Interviewer: The target is a TetR-family transcriptional regulator from Streptomycetaceae: MPRVPQEHTDARRRQILDAARRCFAANGFHATSMQDLLGAMGISAGAFYRYFSGKDELITAIAEETIARSAEDLARYFAQEPLPPLPELLSGVPSAPIAPMLDDETQDVLLQIWSESMRSPRLRASIQVGFTRLLGLLTELMGRYRDRGELPPDADLAACARAVVGLIQGYVLQRSVFDLDDPAPFSDGLRTLLTPRPPA

The starting nanobody, numbered sequentially along its chain, is: EVQLQASGGGLVQPGGSLRLSCAASGITGKILASSWYRQAPGKQREVVATITIGGYTFYQDSVEGRFTISRDMAKNTVYLQMNSLKPEDTAVYFCNAFLADRPFTEYWGQGTQVTVSS

Folding the sequences together gives this model.
């Protein structure tokens, strides 16, 4: 992502973003008023408007940051060395120490971003950029697994990467919407599905 | 040292075409994904088109059918072919690339001006 021209390393701007993220995670983008936000932040309207023009700009900033943080967390996990067997890599995602992506606040915000993107071209574009970056990273990674014999020589690497993204997205949805937040059953299921069985 | 060089902007009449280029140099890894952004005066920067190493492309609704993003992997260059240009396409265009560096890293090119006017 380009650095936004008005993005400061200012501690106050960070405080505003963090407080707003908590409010939106708890109450939703649409149900949270500017008054609710200002109250939760403990700042005046004048102080807020020094950094953001309104609620829509704040939602956009939070969404873009959340997508970027999630992509970075996944990139770190997938950049691990030594590279484990593919079933171990994929089944480890739900319990990986990539805490910001897997915490309740982040997942609730991600789901709201996905929903809001249906009516916001800017948010939809941001999701598409994040998706594209993750696909690129995973396509390269799938090539490494193919080269060491864990995927067929003629595997469609981009298609494999897309399926992996679907598994991650599905876990986020199950955890947030269905309260299936214990990572062990999902990881065990993935390991079972991905581990070849010898002929009987 | 990784550098992205964006070029190909200029002044063009409505209905005209331009082709932007984003050439990467100094890279030691692969370009995993690349995007073109634009920023009109007084507007927020917005993504216009993106392409992955796997060949998936995504376009902003307002440019779909008129713009085409493509790449030449041998030259480490990403292109944006802009056809049927409209005055509202006037903006500074920026390219970026997400590279397989250690750690994975995002790079930005300098902007190139596109002006569509009679």
């Amino acid at each position: 992502m380009p650095r936004v021209p008005q993005e400061h390393t200012d501690a106050r701007r960070r405080q505003i973003l963090d407080a707003a993220r908590r409010c939106f995670a708890a109450n939703g983008f649409h149900a949270t008023s500017m008054q609710d936000l200002l109250g939760a932040m403990g700042i005046s309207a004048g102080a807020f408007y020094r950094y953001f023009s309104g609620k829509d700009e704040l939602i956009t900033a939070i969404a873009e940051e959340t997508i970027a943080r999630s992509a970075e967390d996944l990139a770190r996990y997938f950049a691990q060395e030594p590279l484990p067997p593919l079933p171990e890599l994929l089944s480890g995602v739900p319990s990986a120490p990539i805490a910001p992506m897997l915490d309740d606040e982040t997942q609730d915000v991600l789901l709201q971003i996905w929903s809001e993107s249906m009516r916001s071209p800017r948010l939809r574009a941001s999701i598409q950029v994040g998706f594209t970056r993750l696909l690129g990273l995973l396509t390269e990674l799938m090539g490494r697994y193919r080269d060491r014999g864990e995927l067929p020589p003629d595997a469609d690497l981009a298609a494999c990467a897309r399926a992996v993204v679907g598994l991650i997205q599905g876990y986020v949805l199950q955890r947030s919407v269905f309260d299936l937040d214990d990572p062990a059953p999902f990881s065990d299921g993935l390991r079972t599905l991905l581990t070849p069985r010898p002929p009987a | 040292e990784v550098q992205l060089q964006a070029s190909g902007g200029g002044l063009v009449q409505p209905g005209g075409s331009l082709r932007l280029s984003c050439a990467a140099s100094g890279i030691t890894g692969k370009i995993l994904a690349s995007s073109w952004y634009r920023q009109a005066p007084g507007k927020q920067r917005e993504v216009v088109a993106t392409i992955t190493i796997g060949g998936y492309t995504f376009y902003q609704d307002s440019v779909e059918g008129r713009f085409t993003i493509s790449r030449d992997m041998a030259k480490n260059t990403v292109y944006l072919q802009m056809n049927s240009l409209k005055p509202e396409d006037t903006a500074v265009y920026f390219c970026n690339a997400f590279l397989a560096d250690r750690p994975f890293t995002e790079y930005w090119g300098q902007g190139t001006q596109v002006t569509v006017s009679s």

Where does it sit?

Designer: On a helical surface, where the target's Phe131, Leu135, Gly136 and Leu137 lie among charged Arg124, Arg133 and Glu140. All structures and binding outcomes here are computed, not measured. We compare each mutant with the reference, the best design so far. Changed residues are always the nanobody's, and their partners the target's.

Interviewer: In CDR2, Tyr56 touches Leu135, Ala158 and Arg162, while Phe58 touches Gln128 and Phe131. With Tyr56→Phe and Phe58→Met, is binding more or less avid?

Designer: About equally avid, by prediction, so the reference stays. Phe56 lies against Phe131, Thr132 and Leu135, and Met58 against Gln128 and Thr132. The new packing probably offsets the old.

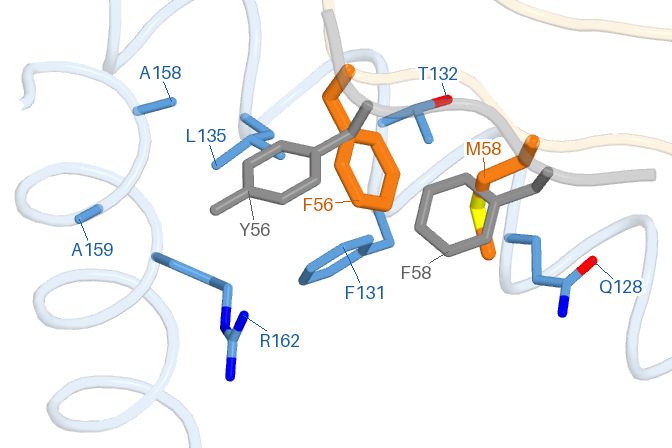
Tyr56→Phe and Phe58→Met near Phe131, Thr132 and Leu135, with old side chains gray, new ones orange and target residues blue. Here and below, any dashes link polar atoms that lie close in one sampled model; a bond that most other predictions lack is treated as absent in the text.

Interviewer: CDR1's Leu32 covers Gly136, Leu137 and Glu140, and CDR3's Glu106 forms a salt bridge with Arg133. Do Leu32→Gln and Glu106→Tyr help or hurt?

Designer: They hurt in the prediction, and no reliable pose emerges. Losing either hydrophobic cover or the charge pair could be responsible.

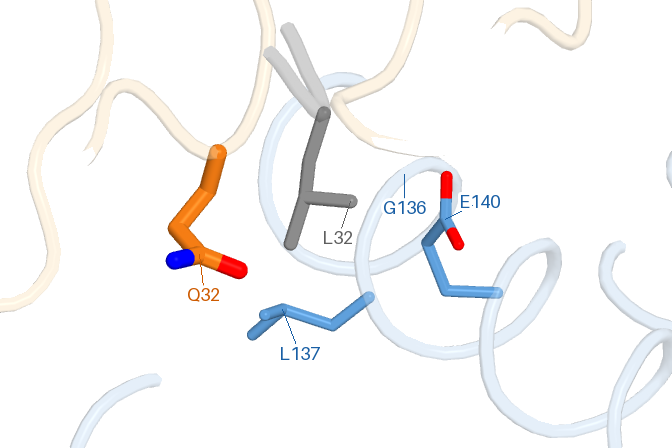
Leu32→Gln beside Gly136, Leu137 and Glu140.

Interviewer: CDR2's Gly54 grazes Thr139 and Ala158, and Phe58 meets Gln128 and Phe131. What do Gly54→Ala and Phe58→Glu do to the complex?

Designer: They weaken it in the model, leaving its placement uncertain. Glutamate may suit the aromatic neighbour poorly, or alanine may crowd the turn.

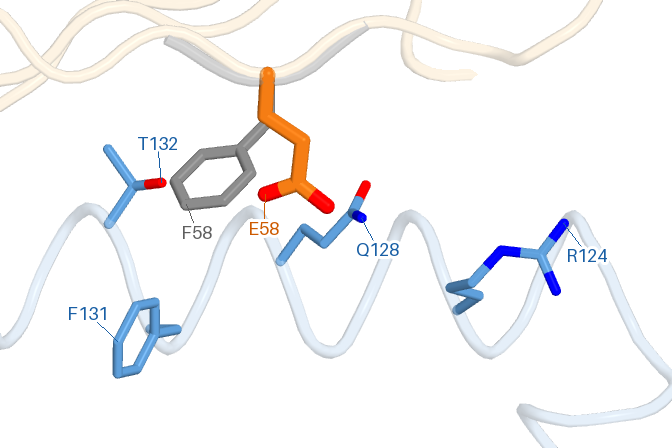
Phe58→Glu, overlaid on the reference pose, near Gln128 and Phe131.

Interviewer: CDR2's Thr52 touches Thr132, while CDR3's Ala100 has no lasting partner. Do Thr52→Val and Ala100→Leu strengthen binding?

Designer: Yes, predicted binding strengthens, and this mutant becomes the reference. Val52 keeps Thr132 and adds Leu135, Leu100 reaches Glu140, and Pro103 gains Leu137, though a few other contacts fade. Replacing threonine's hydroxyl with a methyl plausibly suits Leu135, but the credit belongs to the pair.

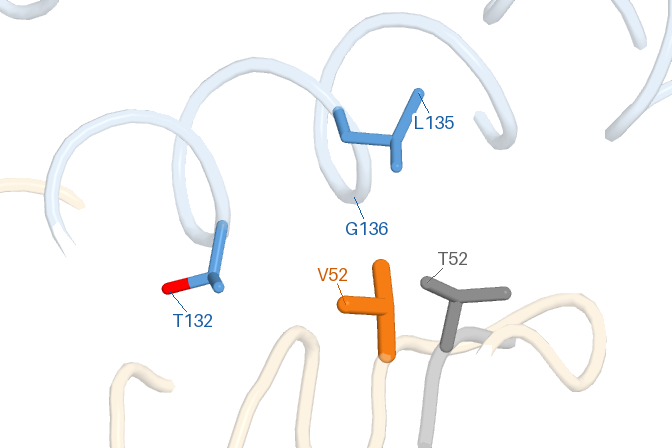
Thr52→Val beside Thr132, Leu135 and Gly136.

Interviewer: CDR1's Ala33 touches Thr132. CDR3's Pro103 touches Leu137 and has a backbone hydrogen bond to Arg133. Would I regret ordering Ala33→Thr with Pro103→Ala?

Designer: Probably; predicted binding is far worse, with no dependable pose. Threonine may bury a hydroxyl unfavorably, or losing proline may loosen the loop.

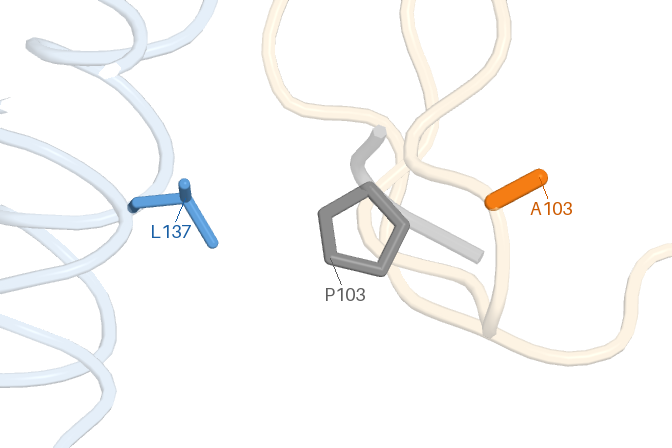
Pro103→Ala, overlaid on the reference pose, near Leu137.

Interviewer: Ala33 still meets Thr132, and Glu106 has no steady partner in this reference. Do Ala33→Val and Glu106→Asp compromise recognition?

Designer: No, predicted recognition improves greatly, and both changes enter the reference. The pose shifts: Val33 contacts Thr132 and Arg133, and Asp106 forms a salt bridge with Arg133. Ile53 regains Thr139 and Phe58 meets Phe131, while Pro103 leaves Leu137. Valine likely fills space, and the shorter acid may hold the arginine more steadily.

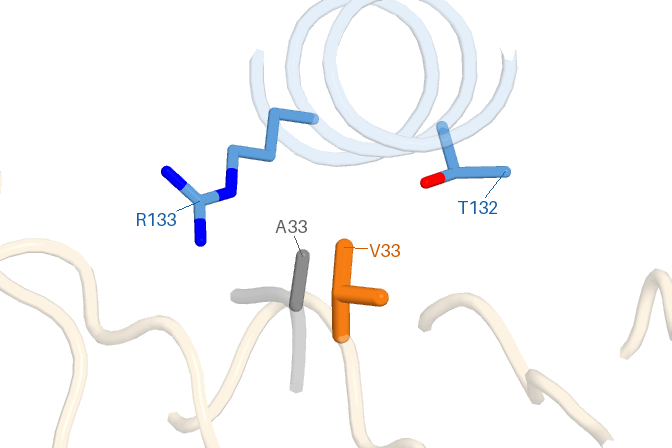
Ala33→Val beside Thr132 and Arg133.

Interviewer: CDR1's Lys30 packs against Glu140 and pairs with its charge. Phe58 now covers Gln128, Phe131 and Thr132. Are we looking at more or less avid binding with Lys30→Arg and Phe58→Thr?

Designer: Less avid, as modelled. Arg30 keeps the salt bridge but not the packing, and Thr58 only brushes Gln128 and Thr132. Threonine seems too small to replace the ring.

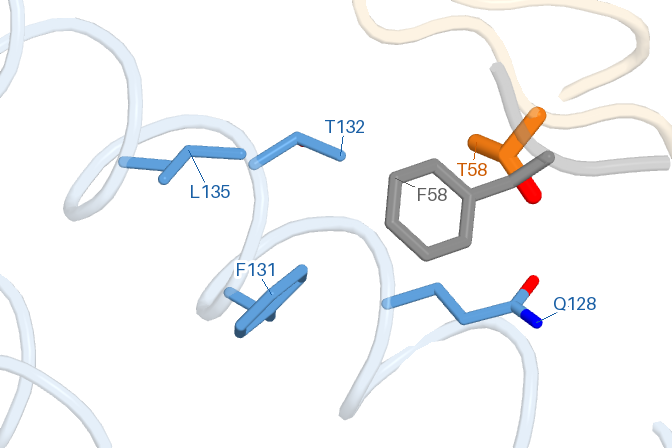
Phe58→Thr near Gln128, Phe131 and Thr132.

Interviewer: Lys30 pairs with Glu140, and Pro103 now lacks a steady contact. Does Lys30→Arg with Pro103→Gly help or hurt?

Designer: Neither, by prediction, so the reference stands. Arg30 packs and pairs with Glu140, and Gly103 stays uninvolved. Either positive residue seems to serve, which points to Thr58 as the previous mutant's problem.

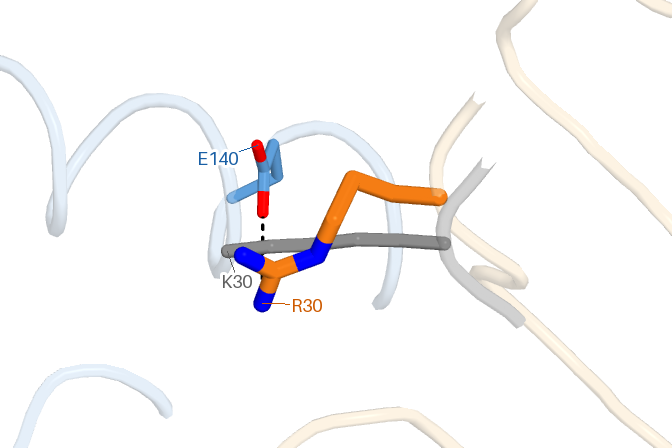
Lys30→Arg beside Glu140.

Interviewer: Leu32 rests on Gly136 and Leu137, and Tyr56 on Leu135, Ala158 and Arg162. What do Leu32→Tyr and Tyr56→Pro do to the complex's strength?

Designer: Its predicted strength drops sharply, and the pose is unresolved. Tyrosine may be too bulky against the helix, while proline removes a ring and constrains the backbone.

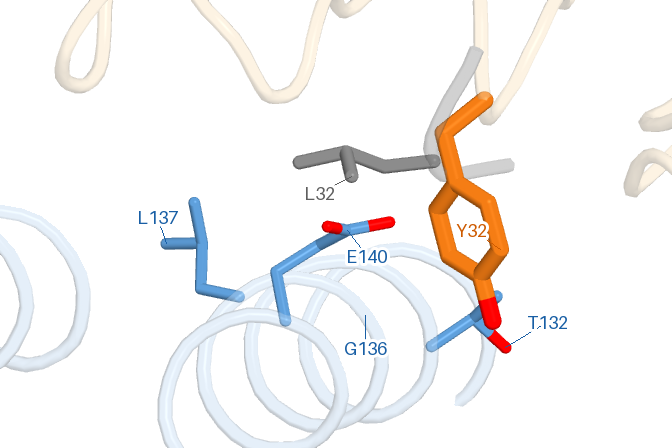
Leu32→Tyr near Gly136, Leu137 and Glu140.

Interviewer: Val52 contacts Thr132 and Leu135, and Phe58 covers Gln128, Phe131 and Thr132. Do Val52→Pro and Phe58→Thr strengthen binding?

Designer: No, expected binding is much weaker, without a credible pose. Thr58 is already suspect, and proline may add to the damage by distorting CDR2.

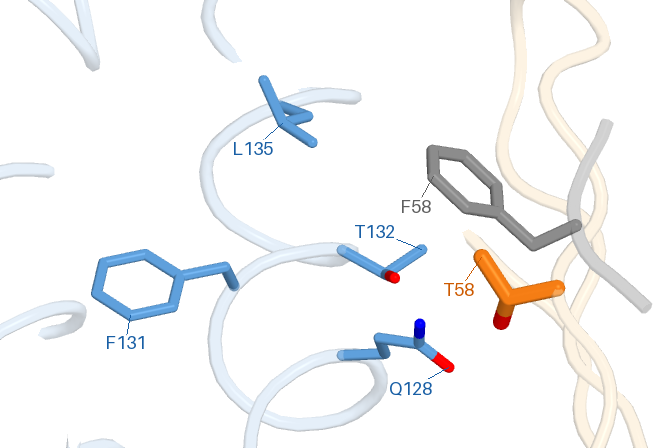
Phe58→Thr among Gln128, Phe131, Thr132 and Leu135.

Interviewer: Gly54 skims Thr139 and Ala158, and CDR3's Phe98 lies against Arg133 and Leu137. Would I regret Gly54→Ser with Phe98→Tyr?

Designer: Probably; predicted binding falls steeply, and the nanobody finds no settled position. Both add small polar groups, perhaps where there is no room, but no contacts are available to confirm that.

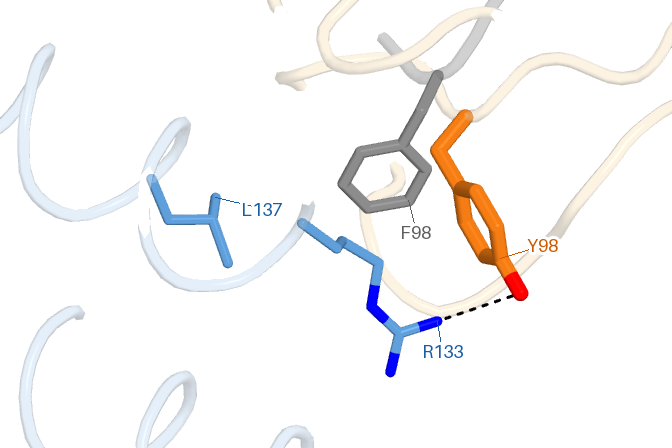
Phe98→Tyr beside Arg133 and Leu137.

Interviewer: Val33 touches Thr132 and Arg133, and CDR2's Ile53 touches Gly136 and Thr139. Do Val33→Ala and Ile53→Val compromise recognition?

Designer: Yes, in the prediction. Ala33 loses Arg133 and hardly reaches Thr132, whereas Val53 keeps both partners and adds Glu140. That suggests the lost bulk at 33 is the cost, though neither change appears alone.

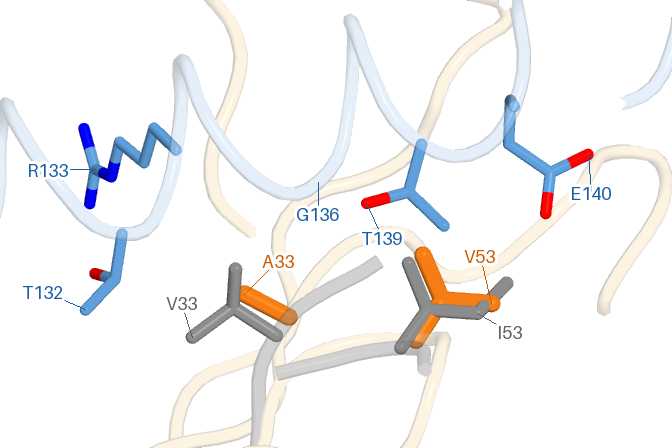
Ile53→Val and Val33→Ala near Thr132, Arg133, Gly136 and Thr139.

Interviewer: Val33 and CDR2's Thr50 both press on Thr132, with Val33 also meeting Arg133. Is the mutant with Val33→Tyr and Thr50→Tyr more or less avid?

Designer: Far less avid, by prediction, with no trustworthy pose. Two large rings probably overfill the space around Thr132.

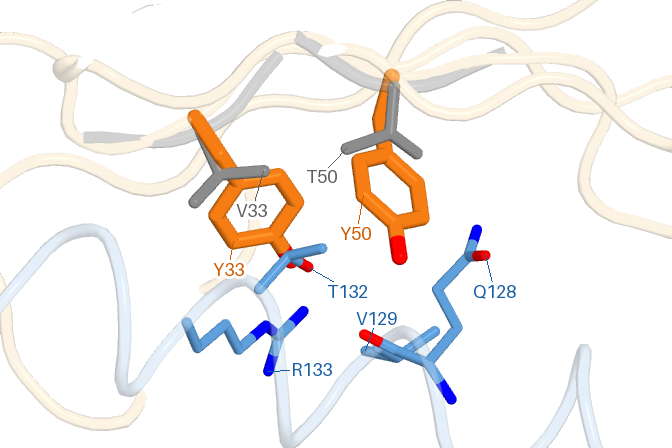
Thr50→Tyr and Val33→Tyr, overlaid on the reference pose, near Thr132 and Arg133.

Interviewer: Gly54 sits just off Thr139 and Ala158, and Asp106 pairs with Arg133. Do Gly54→Lys and Asp106→Gln help or hurt?

Designer: They hurt badly in the model, and the placement is unclear. Neutral glutamine cannot form the salt bridge, and lysine may not fit the turn.

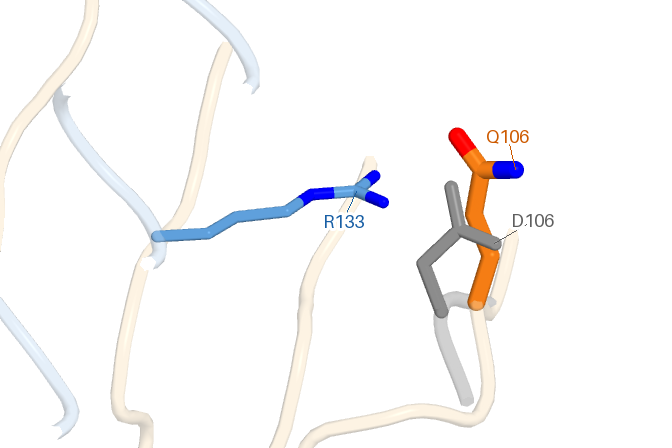
Asp106→Gln, overlaid on the reference pose, beside Arg133.

Interviewer: Thr50 contacts Thr132, and Gly54 lightly touches Thr139 and Ala158. What do Thr50→Leu and Gly54→Tyr do to the complex?

Designer: They greatly weaken the predicted complex, which has no convincing pose. Both add bulk close to the target, so crowding is plausible.

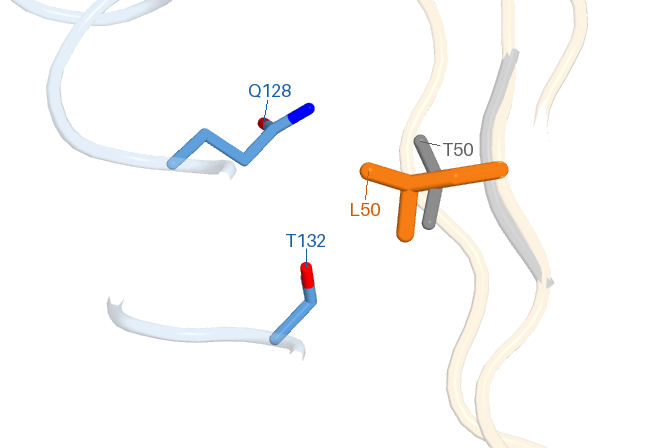
Thr50→Leu, overlaid on the reference pose, near Gln128 and Thr132.

Interviewer: Which design comes out best overall?

Designer: The one carrying Ala33→Val, Thr52→Val, Ala100→Leu and Glu106→Asp. It is predicted to bind far better than the start, with moderate confidence in its interface. Its sequence is: EVQLQASGGGLVQPGGSLRLSCAASGITGKILVSSWYRQAPGKQREVVATIVIGGYTFYQDSVEGRFTISRDMAKNTVYLQMNSLKPEDTAVYFCNAFLLDRPFTDYWGQGTQVTVSS

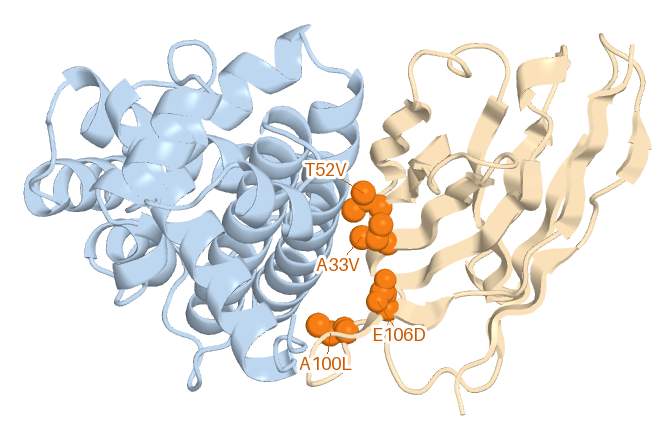
The final complex, with the target pale blue, the nanobody pale orange and side chains differing from the start as orange spheres.

Interviewer: What does this target want from a binder?

Designer: The predictions favor closely fitted hydrophobic side chains along the helix running from the target's Gln128 to Glu140. On the nanobody, that means Val33, Val52 and compact Thr50 around the target's Thr132, Leu32 and Ile53 over its Gly136, and Phe98 and Phe104 against its Leu137. Leu100 extends the packing to Glu140. Positions 56 and 58 suit large aromatic or hydrophobic residues facing Leu135 and Phe131.

They also favor matched charges: nanobody Asp106 against Arg133, lysine or arginine at 30 against Glu140, and Asp61, never varied, against Arg124.

Avoid extra bulk at 32 and 50, a ring at 33, small or charged residues at 58, proline at 52 or 56, and losing the acid at 106. Keep Gly54 and Phe98, since every mutant replacing either fares worse in the predictions. Because the changes all come in pairs, each preference remains an inference.